Biochemist: The target is acyl carrier protein from Cyanobacteriota: MNTFESIQNTIYDVILMVIPYIEPEELQEDTDIFSLGLDSVNAMRLILHLQTEFGIGFGTADINFENFKTIANIARTVEQKVMLEMVSV

The starting antibody Fv, numbered sequentially along each chain, is: VH: EVKLVESGGGLVQPGGSLKLSCATSGFTVGDHKMYWVRQNSEKRLEWVAFIMEIEDRKFYADIVKGRFTISRDNAKNTLYLQMSRLKSEDTAMYYCTRYSRYRSSSSGRLVYRYDWGQGTLVTVSA VL: DIQMTQTTSSLSASLGDRVTISCRASQDIFGFLNWYQQKPDGTVKLLIFYTDNLESGVPSRFSGSGSGTDYSLTISNLEQEDIATYFCQQYVTRSATFGGGTKLEIL

Predicted complex (target, then binder):
């Protein structure tokens, strides 16, 4: 399993855990997760889980609707943050 | 089937060094986030260091930064903690732990798992 | 740092009892709370992760609850093997602080 695919699978699992009222069939890589009823509390929980799972920190510039709209977009953001933290450390 | 066995603890003078080992079996050590956690004489638990499975990124508690180094040898399936400039407050039982997650076949939910070793005692005393 | 407080350091109960162990965080931890069991021989295992999710192989008599700053571990129908010290842990921050533990003894 490649790194990007592994990141996507993790995000998929975390979303289902954080938003328990979503059916797995509703959630795909390009699904707008805000249209599924992600509220601000669950969005914070999602962000915190992703930080813990990937050992990264999201700054204010990272946290926006476009970056967190879909699993694919979140995965791209996570991948960028992982690479940035490797370089800056 | 998963096993974690710590070793390398002992009595050491303040300012001294020790290297702890965690021999693992039943999994590949490089595939998992691995931690060192310690428990002092007052029974308080605190994490010390961890190493990520992605790009071997290493993280340390502030109290040990610059003195401790976490590492692993995938060929030997072994996690290490190099401790230097030891202080009396570093006296503790040191545990090696493995983080993993899987999707439960029965519930379909994400399940976290932490496997702990038996610990190795480090005593820093004049 | 987020301080985790387990006010009760020791608790005594009888076999078959229902006990509740409390844990309070100094600030909102958004459900990022684990419970660990440490047996008298020093063996530690995860019981509950993310507030109320049982780890694989943990008996259903264990349950977790809480939100915000206040969290609880409940053990129903207490058994001899439940003699242990129970620790909560927040993991919302990298400091990942633990509570001071609650020792459970069976009369």
């Amino acid at each position: 399993m490649n790194t990007f695919e592994s990141i996507q699978n993790t995000i998929y699992d975390v979303i289902l855990m954080v938003i328990p009222y979503i059916e797995p069939e509703e959630l795909q890589e390009d699904t707008d997760i805000f249209s599924l009823g992600l509220d601000s509390v669950n969005a914070m929980r999602l962000i915190l889980h992703l930080q813990t799972e990937f050992g990264i920190g999201f700054g204010t510039a990272d946290i926006n609707f476009e970056n967190f709209k879909t699993i694919a977009n979140i995965a791209r953001t996570v991948e960028q943050k992982v690479m940035l933290e490797m370089v800056s450390v | 089937e998963v096993k974690l066995v710590e070793s390398g603890g002992g009595l050491v003078q303040p300012g001294g060094s020790l290297k702890l080992s965690c021999a693992t079996s039943g999994f590949t050590v490089g595939d998992h986030k691995m931690y060192w956690v310690r428990q002092n004489s007052e029974k308080r638990l605190e994490w010390v260091a961890f190493i990520m499975e992605i790009e071997d990124r290493k993280f340390y508690a502030d109290i040990v930064k610059g003195r401790f180094t976490i590492s692993r040898d995938n060929a030997k399936n072994t996690l290490y903690l190099q401790m230097s400039r030891l202080k009396s407050e570093d006296t503790a039982m040191y545990y090696c732990t493995r983080y993993s997650r899987y999707r439960s076949s029965s519930s379909g939910r994400l399940v976290y798992r932490y496997d702990w070793g038996q610990g190795t005692l480090v005593t820093v005393s004049a | 740092d987020i301080q985790m407080t387990q006010t009760t350091s020791s608790l005594s109960a009888s076999l078959g009892d229902r006990v509740t162990i409390s844990c309070r965080a100094s600030q909102d931890i958004f459900g990022f709370l684990n419970w660990y069991q440490q047996k008298p021989d020093g063996t530690v295992k995860l019981l509950i992760f993310y507030t109320d999710n049982l780890e694989s192989g943990v008996p259903s008599r264990f349950s977790g609850s809480g939100s915000g700053t206040d969290y609880s571990l409940t053990i129903s129908n207490l058994e001899q093997e439940d003699i242990a010290t129970y620790f909560c842990q927040q993991y919302v921050t990298r400091s990942a602080t633990f509570g001071g533990g609650t020792k459970l003894e069976i009369l």

Structural biologist: Every structure and outcome here is a computed prediction, and none comes from an assay.

Biochemist: The first step changes R to Y at heavy position 109 and Y to H at light position 50. Heavy R109, in CDR-H3, has no steady contact, while light Y50, in CDR-L2, rests against target H49. What happens?

Structural biologist: Predicted affinity falls sharply, and the starting design remains the reference. The complex cannot be modelled reliably, so neither change can be singled out.

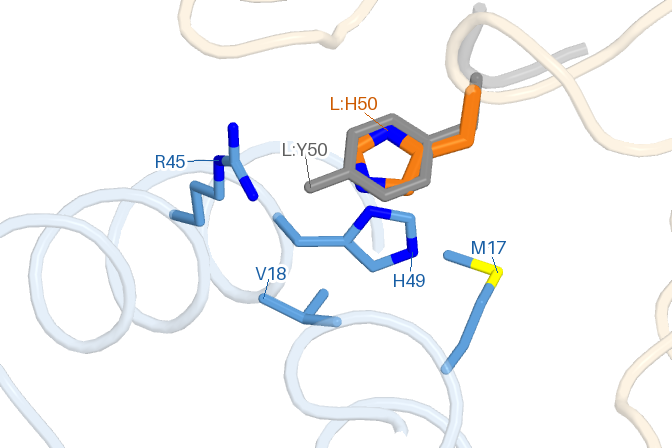
Light Y to H at position 50 near target M17, V18, R45 and H49, with old side chains gray, new ones orange and target residues blue. Dashes in these pictures mark polar contacts in a single prediction; the discussion ignores those that don't recur across predictions.

Biochemist: What about Y to F at heavy position 99? This CDR-H3 tyrosine lies against target E53 and hydrogen-bonds to it.

Structural biologist: The predicted effect is negative. Phenylalanine only grazes E53, and heavy K33 loses its bond to the target T52 backbone, although light Y91 gains contacts. The hydroxyl probably matters as a partner for the carboxylate.

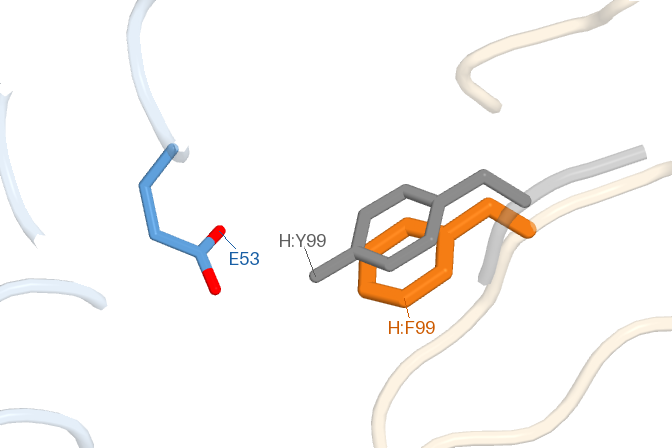
Heavy Y to F at position 99 beside target E53.

Biochemist: And R to S at heavy position 103? The arginine touches target Y12 and forms a salt bridge with D13.

Structural biologist: That is predicted to weaken binding. The pose becomes uncertain, but serine presumably lacks the reach and charge to replace those contacts.

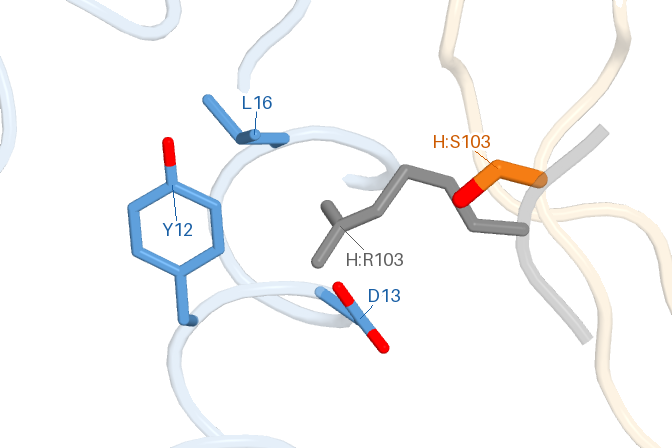
Heavy R to S at position 103 near target Y12, D13 and L16.

Biochemist: Next is R to T at heavy position 101, which hydrogen-bonds to target T10 and pairs with the charge of E53.

Structural biologist: It is far inferior by the score, with no dependable pose. A short, neutral threonine probably cannot span those two target residues.

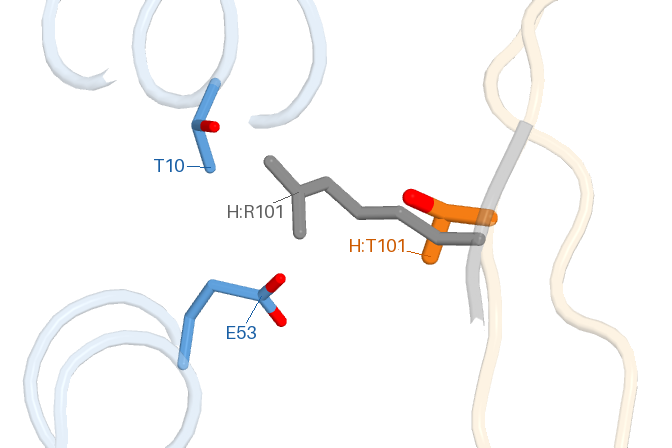
Heavy R to T at position 101 near target T10 and E53.

Biochemist: Now M to T at heavy position 52 and L to F at heavy position 110. The CDR-H2 methionine contacts target F54 and G55, and the CDR-H3 leucine contacts D13 and M17.

Structural biologist: The predicted effect is strongly negative. Lost packing at 52 or crowding at 110 could be responsible, but without a trustworthy pose both are guesses.

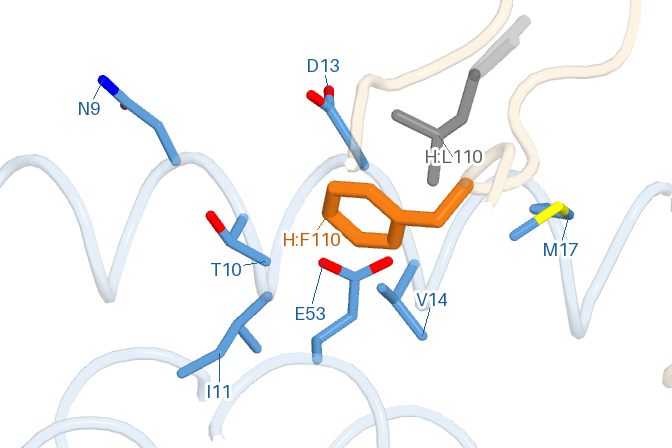
Heavy L to F at position 110, laid onto the earlier design's pose, near target D13, V14 and M17.

Biochemist: How about F to L at light position 32, in CDR-L1, where the ring meets target L48 and H49?

Structural biologist: Predicted affinity rises, making this the reference. Leucine keeps both contacts, while light Y91 gains hydrogen bonds to target H49 and, through backbone, T52. The smaller side chain may let that neighbor settle closer.

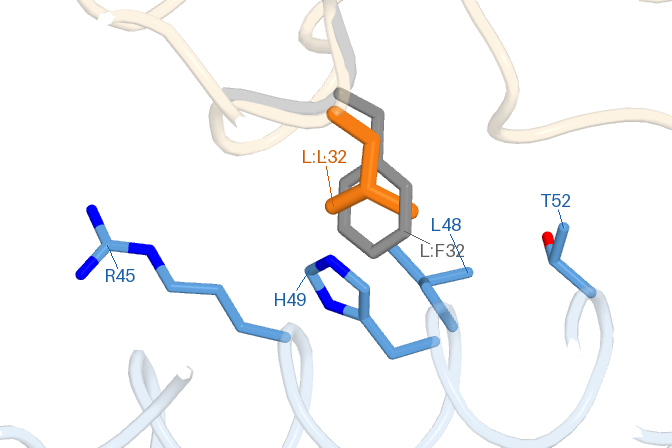
Light F to L at position 32 near target R45, L48, H49 and T52.

Biochemist: Then Y to F at heavy position 112? In the current reference, this CDR-H3 tyrosine sits against target M17.

Structural biologist: It is superior by the score and is carried forward. Phenylalanine keeps that contact, heavy I54 reaches target M1, and light F30 gains a backbone hydrogen bond to target R45, though heavy R57 leaves target V82. Nonpolar packing seems sufficient at 112.

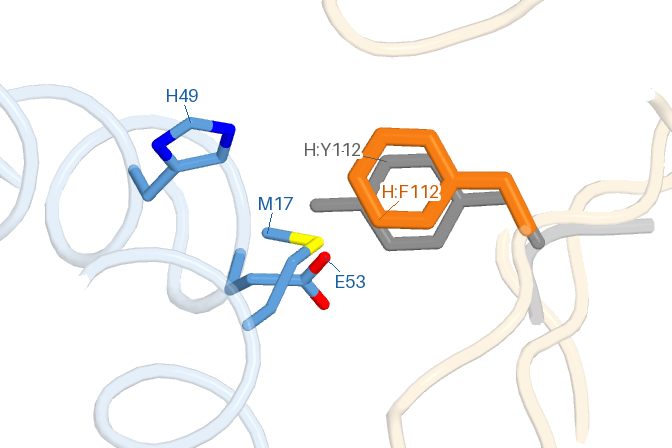
Heavy Y to F at position 112 near target M17, H49 and E53.

Biochemist: What of F to K at heavy position 59, a CDR-H2 residue that just brushes target G55?

Structural biologist: Predicted affinity falls steeply, and the binder's placement becomes unreliable. So faint a contact does not explain the loss.

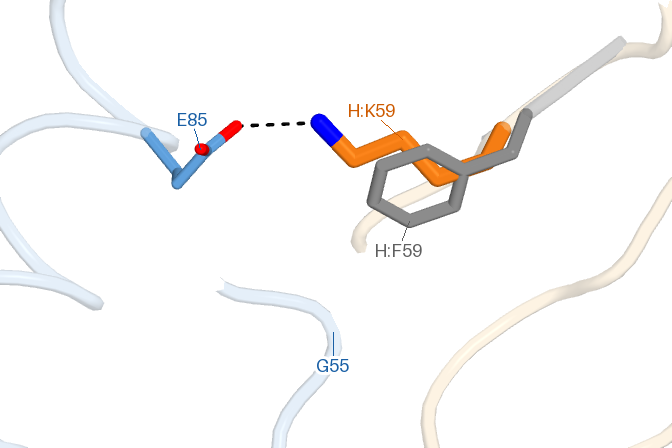
Heavy F to K at position 59 near target G55 and E85.

Biochemist: In the same loop comes E to G at heavy position 55, which leans on target M86.

Structural biologist: This is predicted to weaken binding greatly, and no convincing pose emerges. Glycine removes the side chain and may make the loop too flexible.

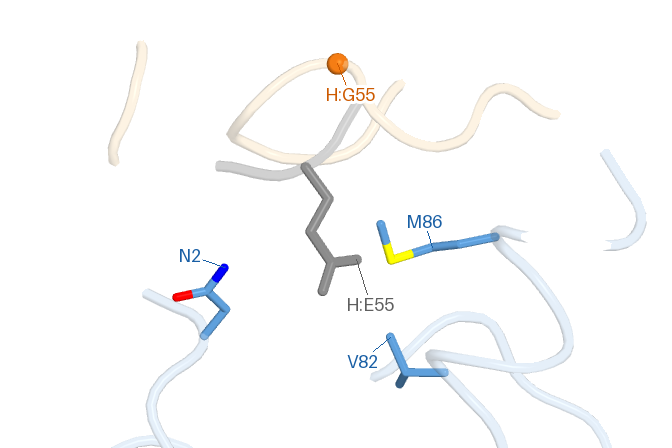
Heavy E to G at position 55, laid onto the earlier design's pose, near target N2, V82 and M86.

Biochemist: Take L to P at heavy position 110 with L to I at light position 32. The heavy leucine touches target D13, V14 and M17, and the light one touches L48 and H49.

Structural biologist: The predicted effect is positive, and both enter the reference. Proline meets target D13, L16 and M17, and heavy R101 adds a salt bridge to D13. Isoleucine retains only target L48, and light Y91 lets go of H49. Proline may stiffen CDR-H3 usefully, but the credit cannot be divided.

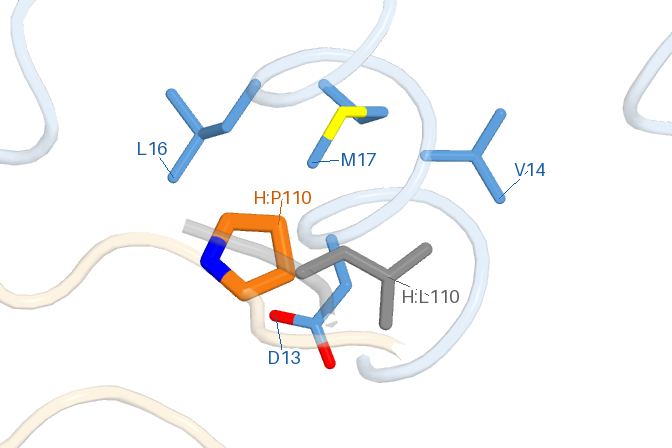
Heavy L to P at position 110 near target D13, V14, L16 and M17.

Biochemist: What about E to G at heavy position 55 plus P to V at heavy position 110? The glutamate now only skims target N2, while the proline contacts D13, L16 and M17.

Structural biologist: The pair is far inferior by the score. Glycine makes no lasting contact, valine misses target L16, and heavy R103 loses a bond to the target N9 backbone. Glycine was already costly alone, so valine's share is unclear.

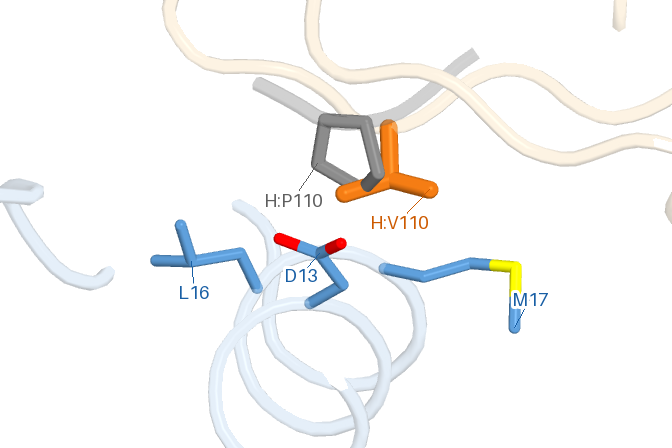
Heavy P to V at position 110 near target D13, L16 and M17.

Biochemist: Next, F to M at heavy position 112 and G to E at light position 31. The phenylalanine touches target M17 and H49, while the CDR-L1 glycine has no stable contact.

Structural biologist: Together they are predicted to strengthen binding, giving a new reference. Methionine stays on target M17, glutamate forms a salt bridge with target R45, and light I32 and Y91 regain target H49. The charge pair is a plausible contributor, though this step cannot isolate it.

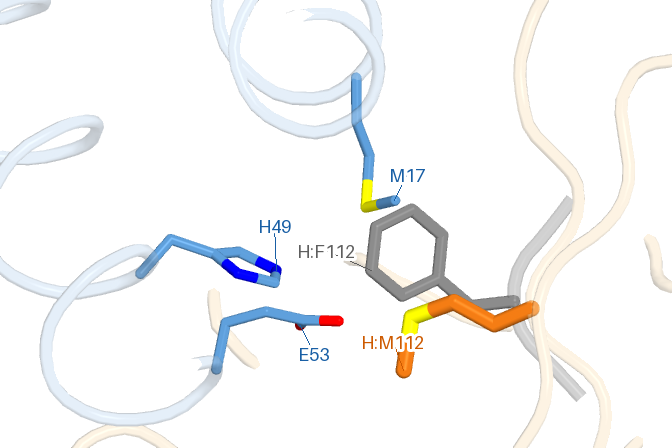
Heavy F to M at position 112 near target M17, H49 and E53.

Biochemist: And S to Q at heavy position 107, which in CDR-H3 hardly reaches target P24?

Structural biologist: Predicted affinity is essentially unchanged, so the reference stays. Glutamine is just as peripheral, which probably explains the indifference.

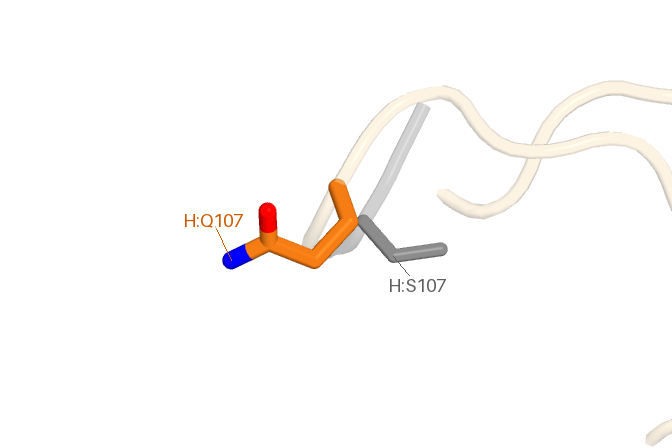
Heavy S to Q at position 107, with no target residue close enough to draw.

Biochemist: How does R to W at heavy position 109 fare? The arginine now lies against target L16 and hydrogen-bonds to the backbone of L16, P20 and I22.

Structural biologist: Predicted affinity falls. Tryptophan contacts target L16 and P24 but makes none of those bonds. This stretch apparently prefers a side chain that can donate to several carbonyls at once.

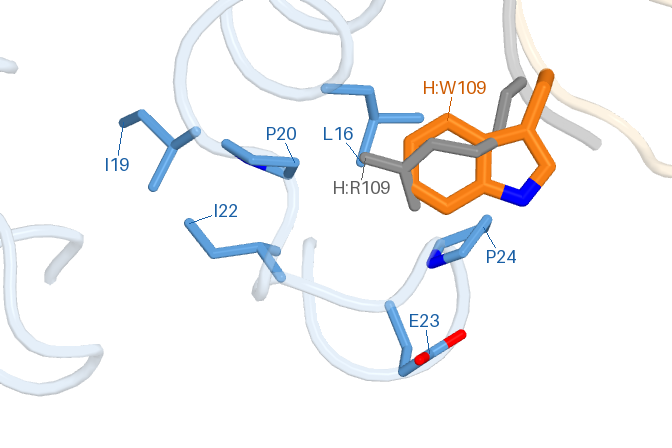
Heavy R to W at position 109 near target L16, P20, I22 and P24.

Biochemist: What about E back to G at light position 31, where the glutamate pairs with target R45?

Structural biologist: The predicted effect is negative. The salt bridge disappears, along with light I32's contact and light Y91's hydrogen bond to target H49. This isolates the glutamate as useful, probably through its charge.

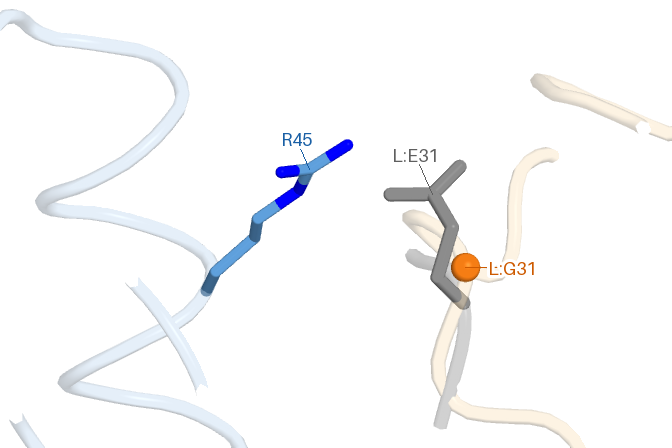
Light E to G at position 31 beside target R45.

Biochemist: Consider R to S at heavy position 103 with P to L at heavy position 110. The arginine engages target Y12, D13 and the N9 backbone, and the proline touches D13, L16 and M17.

Structural biologist: Predicted affinity falls a long way. Serine keeps just a hydrogen bond to target D13, and leucine misses L16. Serine was unfavorable alone, so the loss cannot be assigned simply to removing proline.

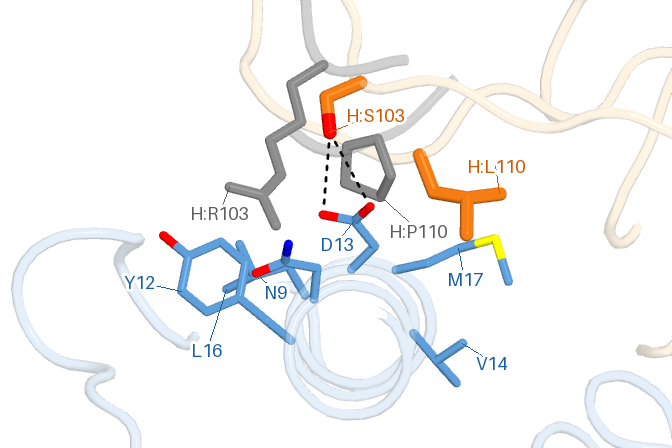
Heavy R to S at position 103 and P to L at position 110 near target N9, Y12, D13, L16 and M17.

Biochemist: Which design is best overall?

Structural biologist: The one carrying heavy P110 and M112 with light E31 and I32. It is far superior to the start by the score, and its interface is confidently predicted: VH: EVKLVESGGGLVQPGGSLKLSCATSGFTVGDHKMYWVRQNSEKRLEWVAFIMEIEDRKFYADIVKGRFTISRDNAKNTLYLQMSRLKSEDTAMYYCTRYSRYRSSSSGRPVMRYDWGQGTLVTVSA VL: DIQMTQTTSSLSASLGDRVTISCRASQDIFEILNWYQQKPDGTVKLLIFYTDNLESGVPSRFSGSGSGTDYSLTISNLEQEDIATYFCQQYVTRSATFGGGTKLEIL

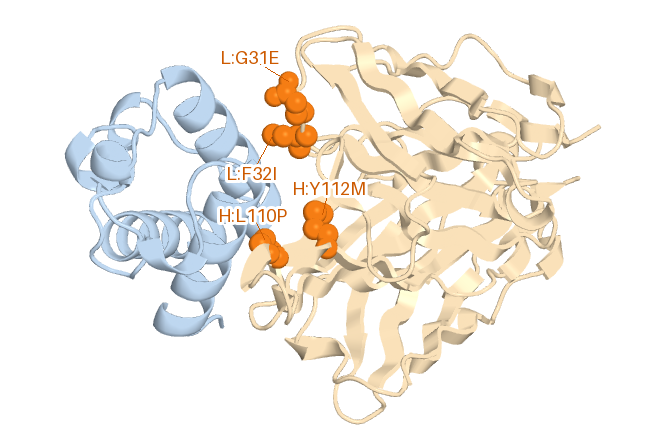
The final complex, target pale blue and binder pale orange, with side chains that differ from the start as orange spheres.

Biochemist: So what does this target want from a binder?

Structural biologist: The predictions favor a polar network from CDR-H3: arginines at heavy 101 and 103 for target D13 and E53, tyrosine at heavy 99 for E53, and arginine at heavy 109 for the backbone around target P20. An acid at light 31 complements target R45.

They also favor nonpolar packing, from heavy 112 onto target M17 and from an aliphatic residue at light 32 onto target L48 and H49. Proline at heavy 110 fits, though its own contribution is unresolved. They disfavor shortening the arginines at heavy 101 and 103, removing the hydroxyl at heavy 99, and introducing tryptophan at heavy 109, glycine at heavy 55 or lysine at heavy 59.